Target, a bacterial HD/PDEase domain-containing protein: MLSERFTAALTYATELHAKQVRKGSGVPYIAHLLGVTSIALEHGANEDEAIASLLHDAIEDQGGAATRAEIRQRFGENVTAIVDACTDADTTPKPPWKQRKQAYIAHIPTASPSVLLVSAADKLYNAQSILRDYRIVGETLWQRFQGGRTGTLWYYRALVDAFNKTKVTPLVEELERVVLELEMLTNHKK

Starting design, a 65-residue minibinder: QEELIEASKRYLRRLVENGYDEHDAEDLEYYNKIKSAWVEDGWVYIEFENPAYGTMDIPLDVVLQ

Predicted starting complex, target first:
């Protein structure tokens, strides 16, 4: 069951990202956080994992070390550890795109069960968004991603493979179904 | 050859300037260093000098706008 801790996290995430939108679309950023959290909860997230899902981009997007300290103070070390492990890049300048993605994939076999859950929920949400947007705008979608068509599809297939080698779950099975549909629509297997 | 590389650099600079999703000002250093670019079946393939950046493929008509 979710307690007042979750309510506090929802309020904090809403306030923290209040002026943030998804680049390109202009959709309020909270929509992404709510979607990821919904997926995580439907797949058995406990309260810490649900809070981490709401906050999974907070450190990267909203203030780094100061935000990390505030998350630790408000929600504890376990939530903070999950959020840290979900952070794609914490250096400036960021490593090159493929290097970052290869490092993220390489980390999956050693990730905690909580990190696996939150990470897979995030990737499912993103894969679903890619599939939806591909159906609307077609191949112009690929200009949003540094890897273009081939790199983006490589990344999501590599994620599915890494998650499955670590632990087969219904969440990762759904992620693979979305990735398969995207692969078929883009005809990469011809 | 050199013309496609220059077109690709202009395109990538536009993405950074327009604030498209994954494209940051930090990426320009790498985007300006293209090893090769070619067209295959209506797609531009861009190979960066830094192999850790990988290869990018984008529709030709998008690049040439």
């Amino acid at each position: 069951m979710l307690s007042e801790r979750f309510t506090a996290a929802l309020t904090y995430a809403t306030e923290l990202h209040a002026k943030q939108v998804r680049k390109g679309s202009g959709v309020p950023y909270i929509a992404h956080l709510l979607g990821v959290t919904s997926i995580a909860l439907e797949h058995g997230a406990n309260e810490d994992e649900a809070i981490a899902s709401l906050l999974h981009d907070a450190i990267e997007d909203q203030g780094g070390a100061a935000t990390r300290a505030e998350i630790r103070q408000r929600f504890g070390e376990n939530v903070t550890a999950i959020v840290d492990a979900c952070t794609d890049a914490d250096t400036t300048p960021k490593p090159p795109w493929k290097q970052r993605k290869q490092a993220y994939i390489a980390h999956i076999p050693t990730a905690s069960p909580s990190v696996l859950l939150v990470s897979a929920a995030d990737k499912l949400y993103n894969a679903q968004s890619i599939l939806r947007d591909y159906r609307i705008v077609g191949e112009t979608l690929w200009q949003r991603f540094q890897g273009g068509r081939t790199g983006t599809l490589w990344y999501y297939r590599a994620l599915v493979d890494a998650f499955n080698k670590t632990k087969v779950t219904p969440l990762v099975e759904e992620l693979e179904r979305v990735v398969l549909e995207l692969e078929m629509l883009t005809n990469h297997k011809k | 050859q050199e013309e496609l590389i220059e077109a690709s650099k202009r395109y990538l600079r536009r993405l950074v300037e327009n604030g498209y999703d994954e494209h940051d000002a930090e990426d320009l250093e790498y985007y300006n260093k293209i090893k090769s670019a070619w067209v295959e079946d209506g797609w531009v393939y861009i190979e960066f000098e830094n192999p850790a950046y990988g290869t990018m493929d984008i529709p030709l008509d998008v690049v040439l706008q």

The site drew on three parts of the target: the loop around K23, a stretch rich in proline and lysine from T92 to Q99, and the segment from E139 to G151, where a loop carrying Q146 links two helices. Every structure and outcome described here was computed, and none was measured in a lab. Each candidate was made from the best design so far, the parent, and compared with it.

The first candidate, D27L, replaced an aspartate in the binder's second helix that hydrogen-bonded to target Q146. The modelled interaction got weaker. No reliable pose emerged, but leucine cannot accept a hydrogen bond, so a lost link to the glutamine was a plausible cause.

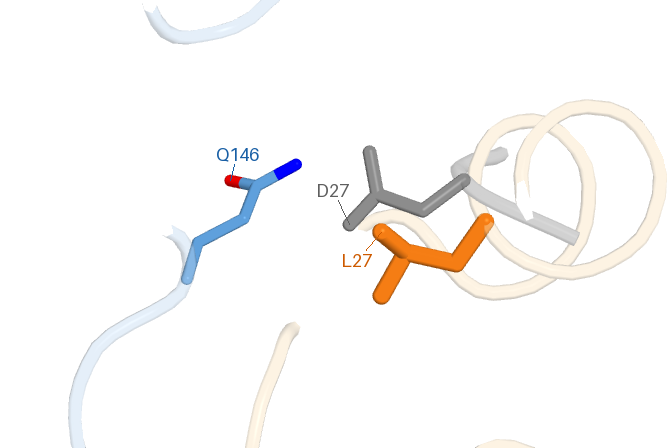
D27L near target Q146, with the old side chain gray, the new one orange and the target blue. Each close-up shows one of several predicted models, with close polar atoms joined by dashes; a bond that most other predictions lack is treated as absent in the text.

In the same helix, E26L changed a glutamate that lay against target P93 and hydrogen-bonded to the backbone of K94. The predicted loss was large, and the binder could not be placed with confidence. That exposed target backbone probably needed a polar partner.

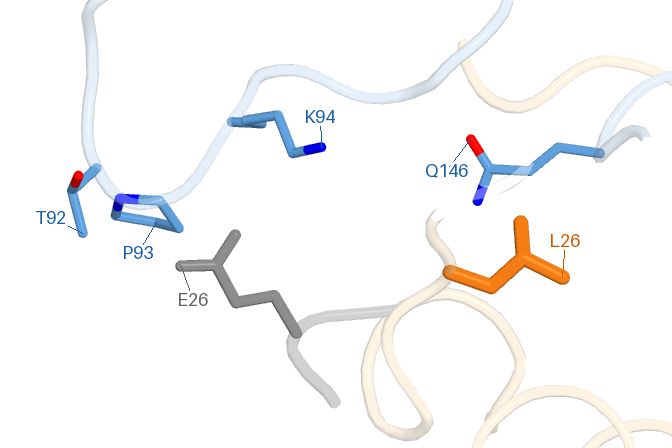
E26L overlaid on the parent's pose, with target T92, P93, K94 and Q146.

Y11K altered a first-helix tyrosine that only grazed target Q143. It brought a large predicted gain and became the parent. The lysine hydrogen-bonded to Q143, perhaps because its flexible chain could reach the amide where a rigid ring could not. Elsewhere, binder Y20 and Y53 gained packing against target R144 and W97, respectively, while the contacts around target Q146 were reshuffled.

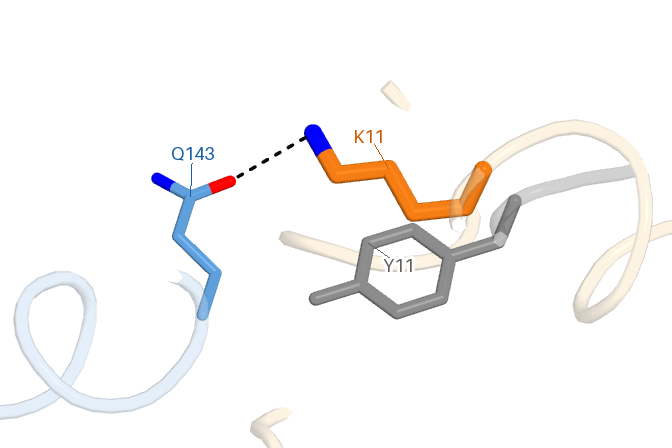
Y11K beside target Q143.

Y53Q exchanged a loop tyrosine that rested on target P96 and W97 and hydrogen-bonded to Q146. This was predicted to impair binding severely, and it left no dependable pose. Losing the ring's packing may have mattered, at least in this parent.

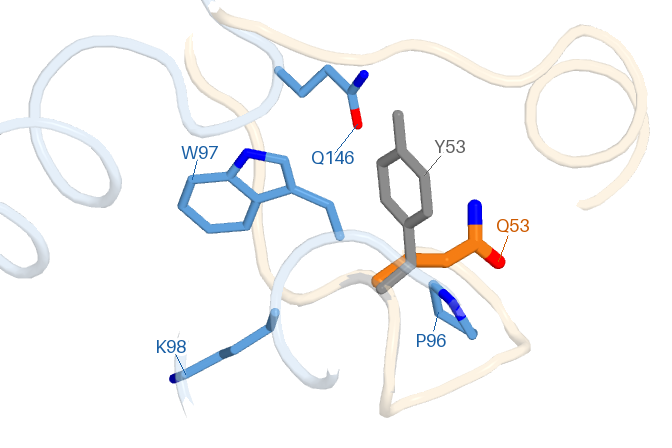
Y53Q overlaid on the parent's pose, with target P96, W97, K98 and Q146.

Y45F removed the hydroxyl from a second-strand tyrosine that hydrogen-bonded to target R149. Predicted binding was essentially unchanged, and the parent stayed. The phenylalanine merely brushed target R149 and T150, suggesting that the bond had contributed little.

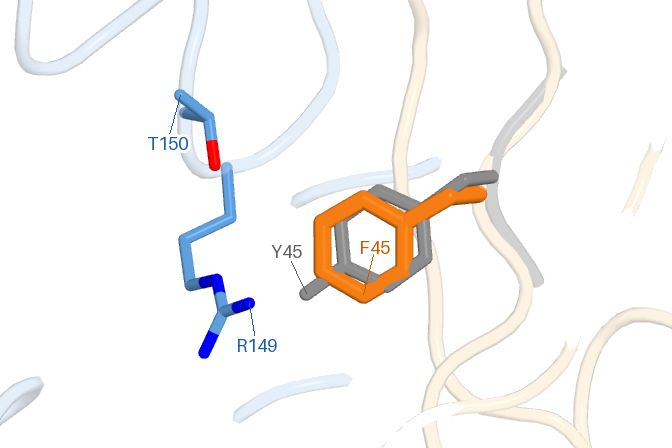
Y45F next to target R149 and T150.

The next candidate combined A25P, at a second-helix position with no steady target contact, with Y45F and Y53Q, which replaced the tyrosines facing target R149 and target P96, W97 and Q146. The modelled interaction got stronger, and all three changes were carried forward. Binder Q53 hydrogen-bonded to target Q146 and the W97 backbone, and binder Y30 gained a bond to the target K94 backbone. The new phenylalanine made only light contact, and the proline none that lasted. Proline might have stiffened the start of its helix and helped the glutamine fit, but no single change could be credited.

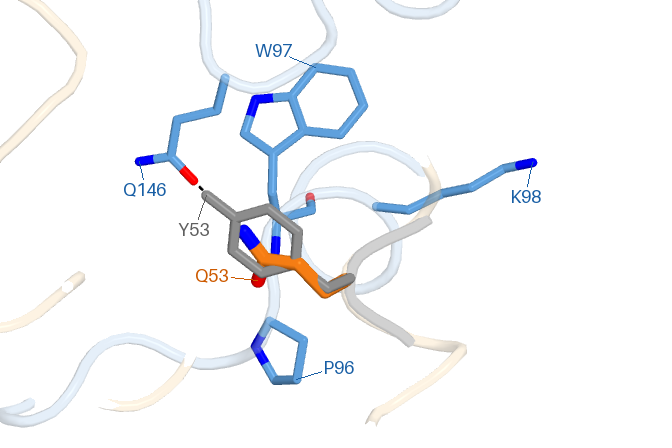
Y53Q in the combined candidate, with target P96, W97, K98 and Q146.

E29I replaced a second-helix glutamate that skimmed target P93. There was no clear predicted gain or loss, so it was not kept. Isoleucine settled against the proline and binder D21 gained a salt bridge to target R144, so the contacts did not explain the flat result.

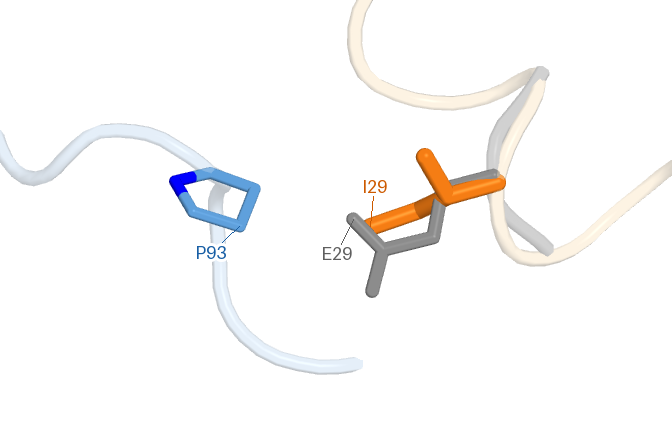
E29I beside target P93.

E22I, Y31F and I58V came together. In the parent, loop residue E22 lay against target F145 and Q146 and hydrogen-bonded with the latter, second-helix Y31 grazed target Q146, and third-strand I58 leaned on target W142 and Q143. A large predicted loss followed. Although binder F31 now packed against target Q146, the isoleucine made only glancing contacts, the valine lost target W142, and binder H23 lost its bond to the target Q143 backbone. Disruption of the binder loop was a likely contributor, though the changes were not separated.

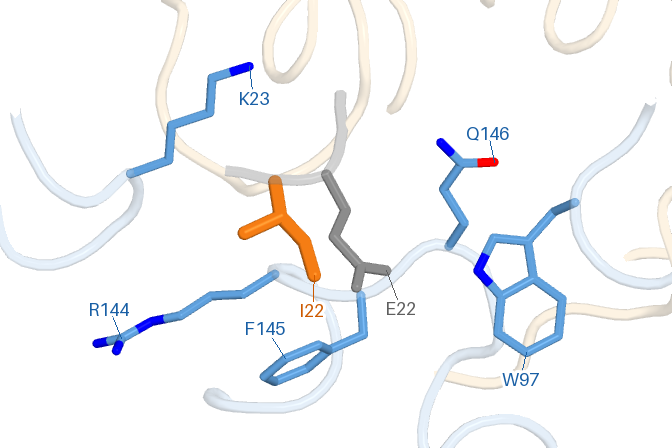
E22I among target K23, W97, R144, F145 and Q146.

E22V changed only that glutamate, the partner of target F145 and Q146. The modelled interaction got much weaker. The pose shifted, leaving valine in faint contact with target K23, while binder H23 and Q53 lost their hydrogen bonds to target Q143 and Q146, respectively. A nonpolar side chain branched close to the backbone probably could not sustain this loop's hydrogen bonding.

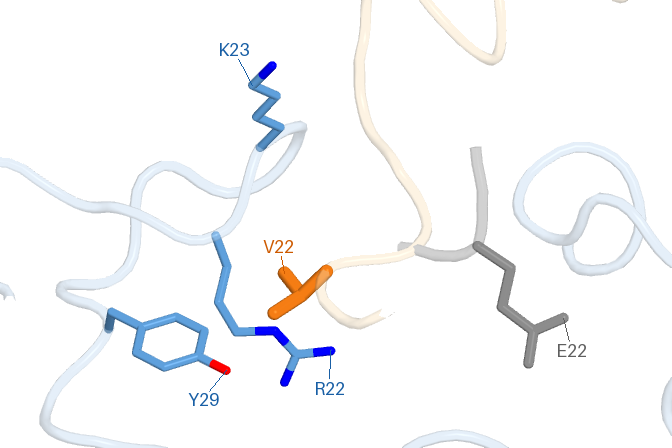
E22V with the parent overlaid on the candidate's pose, showing target R22, K23 and Y29.

L15M, E26S and F45S changed a first-helix leucine resting on target Q143, the glutamate that now bonded to target T92 and lay against P93, and the phenylalanine brushing target R149. Together they were predicted to impair binding greatly. Methionine and S26 preserved the packing, but S45 had no steady contact, and the bond to target T92 disappeared along with bonds from binder E22, Y30 and Q53. Serine may have been too short at position 26, although the blame could be shared.

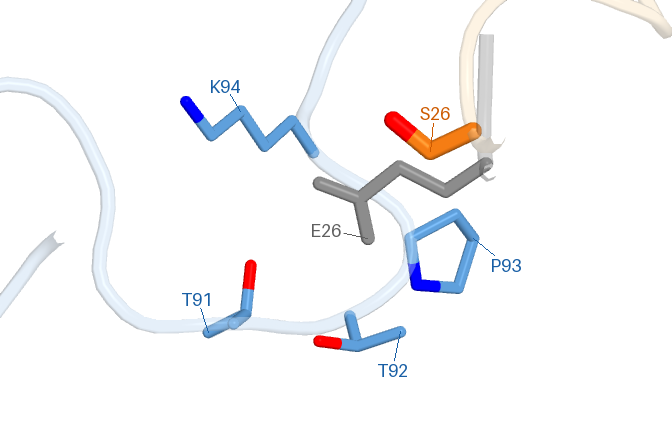
E26S alongside target T91, T92, P93 and K94.

D21G removed the side chain of a loop aspartate that touched target K23 and hydrogen-bonded to its backbone. This was predicted to improve binding, and the candidate became the parent. Glycine only skimmed target K23, G24 and R144, but binder H23, Y31 and M56 gained packing against target R144, Q146 and G147, respectively. Its backbone freedom may have let the neighbours seat better, even though binder E22 gave up a hydrogen bond.

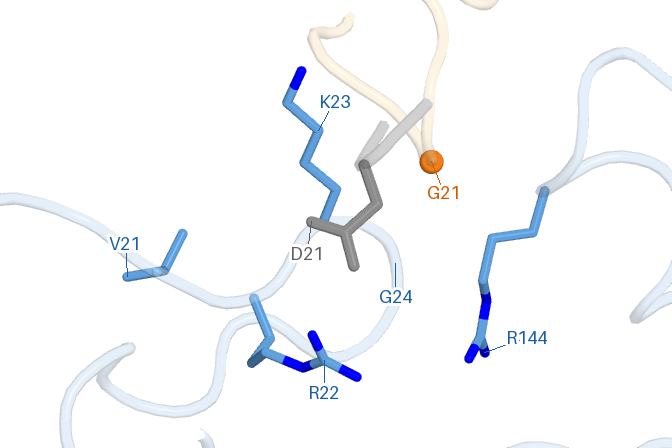
D21G near target V21, R22, K23, G24 and R144.

D27Y put an aromatic ring in place of the aspartate bonded to target Q146. The result was a large predicted loss, with no trustworthy pose. Taken with the leucine result, this suggested a position suited to a small hydrogen-bond acceptor.

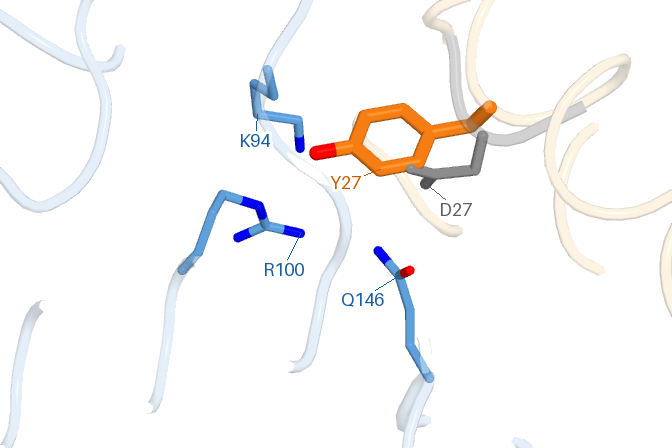
D27Y overlaid on the parent's pose, with target K94, R100 and Q146.

F45E introduced an acid where phenylalanine lightly touched target R149 and T150. The modelled interaction held level, and the parent was retained. Despite the nearby arginine, glutamate found no lasting partner, so opposite charge alone was apparently not enough.

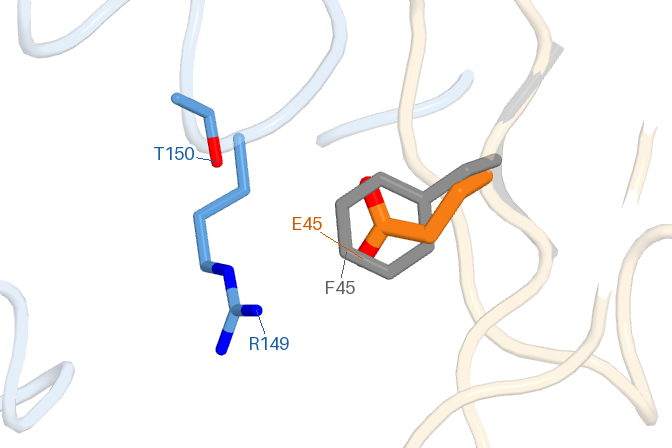
F45E near target R149 and T150.

W43F shrank a second-strand tryptophan lying against target E139, W142 and R149. Predicted binding hardly moved, and tryptophan stayed. Phenylalanine reached the same residues, so a smaller ring seemed sufficient.

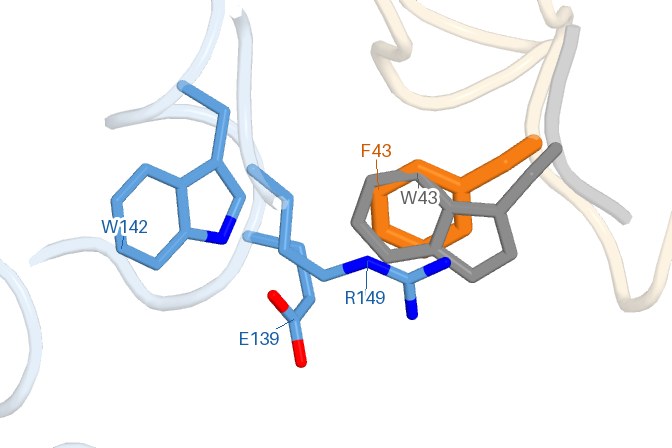
W43F facing target E139, W142 and R149.

D57S changed a third-strand aspartate that formed a salt bridge with target R149, and both packed against and hydrogen-bonded to R149 and T150. The modelled interaction became far weaker. Serine preserved the main-chain pairing and the bonds to target T150, but lost the salt bridge, the packing and the side-chain bond to the target R149 backbone. A carboxylate probably suited this spot because it could engage both the arginine and the exposed amides at the start of a target helix.

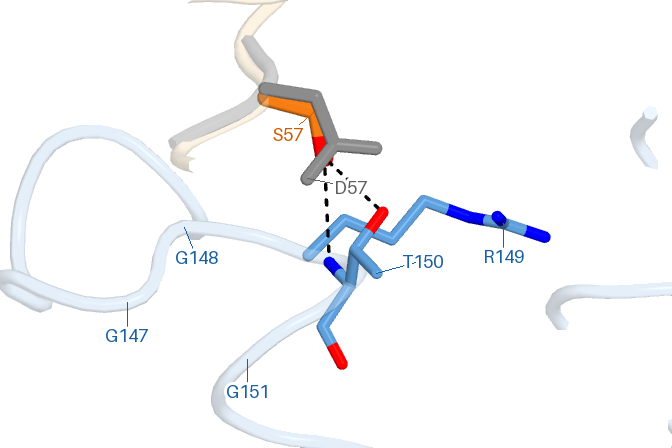
D57S beside target G147, G148, R149, T150 and G151.

Y30E replaced a second-helix tyrosine that bonded to the target K94 backbone and rested on P96. It was neutral in the prediction and was not carried forward. Glutamate kept only a slight touch on target P96, implying that the tyrosine's contacts were dispensable.

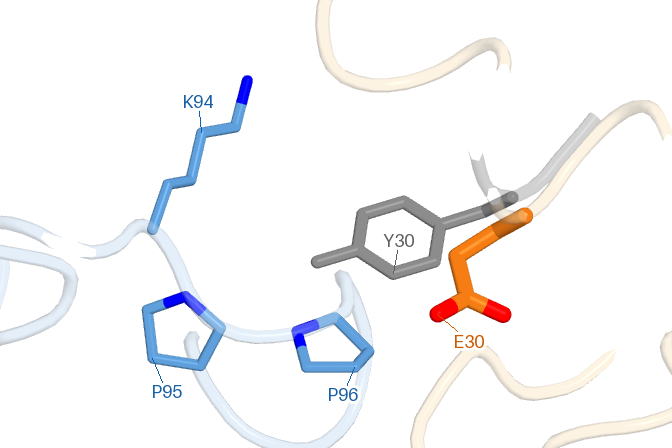
Y30E with target K94, P95 and P96.

L15P, E22A and F45V altered the leucine on target Q143, the glutamate running along target R144 to Q146, and the phenylalanine near target R149. The predicted loss was severe. None of the new residues held a steady contact, and binder K11 and H23 lost their bonds to target Q143. Proline may have distorted the first helix while alanine loosened the loop, but their effects could not be told apart.

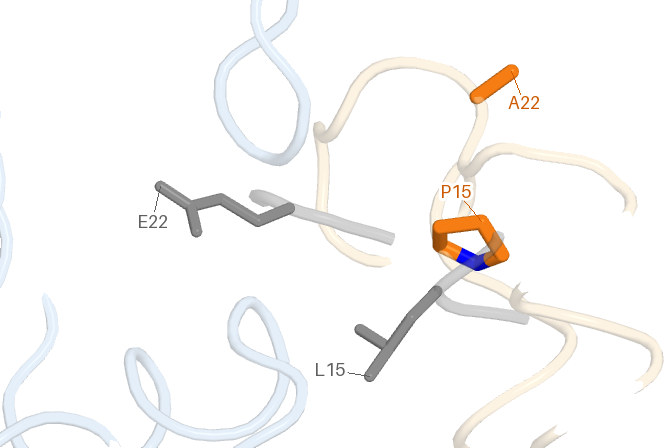
E22A and L15P, with the parent overlaid on the candidate's pose.

H23D swapped a loop histidine that hydrogen-bonded to the target Q143 backbone and nestled against R144 and Q146. The change was predicted to impair binding. Aspartate lost those contacts and instead bonded through its backbone to target K23, while neighbouring bonds rearranged. Unlike histidine, its side chain cannot donate a hydrogen bond to a carbonyl, which probably accounted for part of the loss.

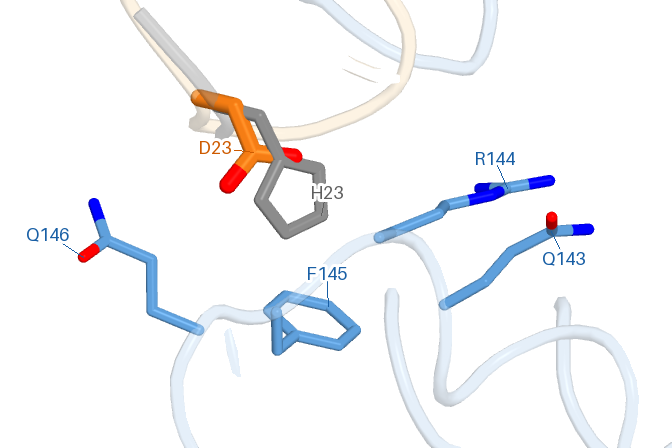
H23D among target Q143, R144, F145 and Q146.

The best design was the D21G candidate, which also carried Y11K, A25P, Y45F and Y53Q. Its interface was confidently modelled, and its predicted binding was far stronger than that of the start.

Its sequence: QEELIEASKRKLRRLVENGYGEHDPEDLEYYNKIKSAWVEDGWVFIEFENPAQGTMDIPLDVVLQ

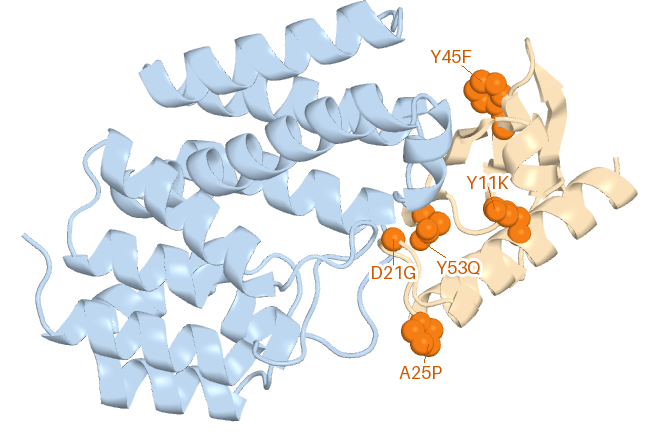
The whole final complex, with the target pale blue, the binder pale orange and side chains that differ from the start as orange spheres.

Overall, the predictions favored a binder that met the target's Q143 to T150 segment with well-placed polar groups. On the binder, that meant lysine at 11 for target Q143, glutamate at 22 and histidine at 23 along target Q143 to Q146, aspartate at 27 for target Q146, and aspartate at 57 for target R149 and T150. They also favored glutamate at 26 beside the target's proline-rich loop and a flexible glycine at 21. Glutamine at 53 was favored only in company with proline at 25 and phenylalanine at 45.

There was more latitude at binder positions 29, 30 and 45, and either tryptophan or phenylalanine served at 43. The changes to avoid were nonpolar or bulky replacements for the acids at 22, 26 and 27, aspartate at 23 and serine at 57, all of which weakened the modelled interaction.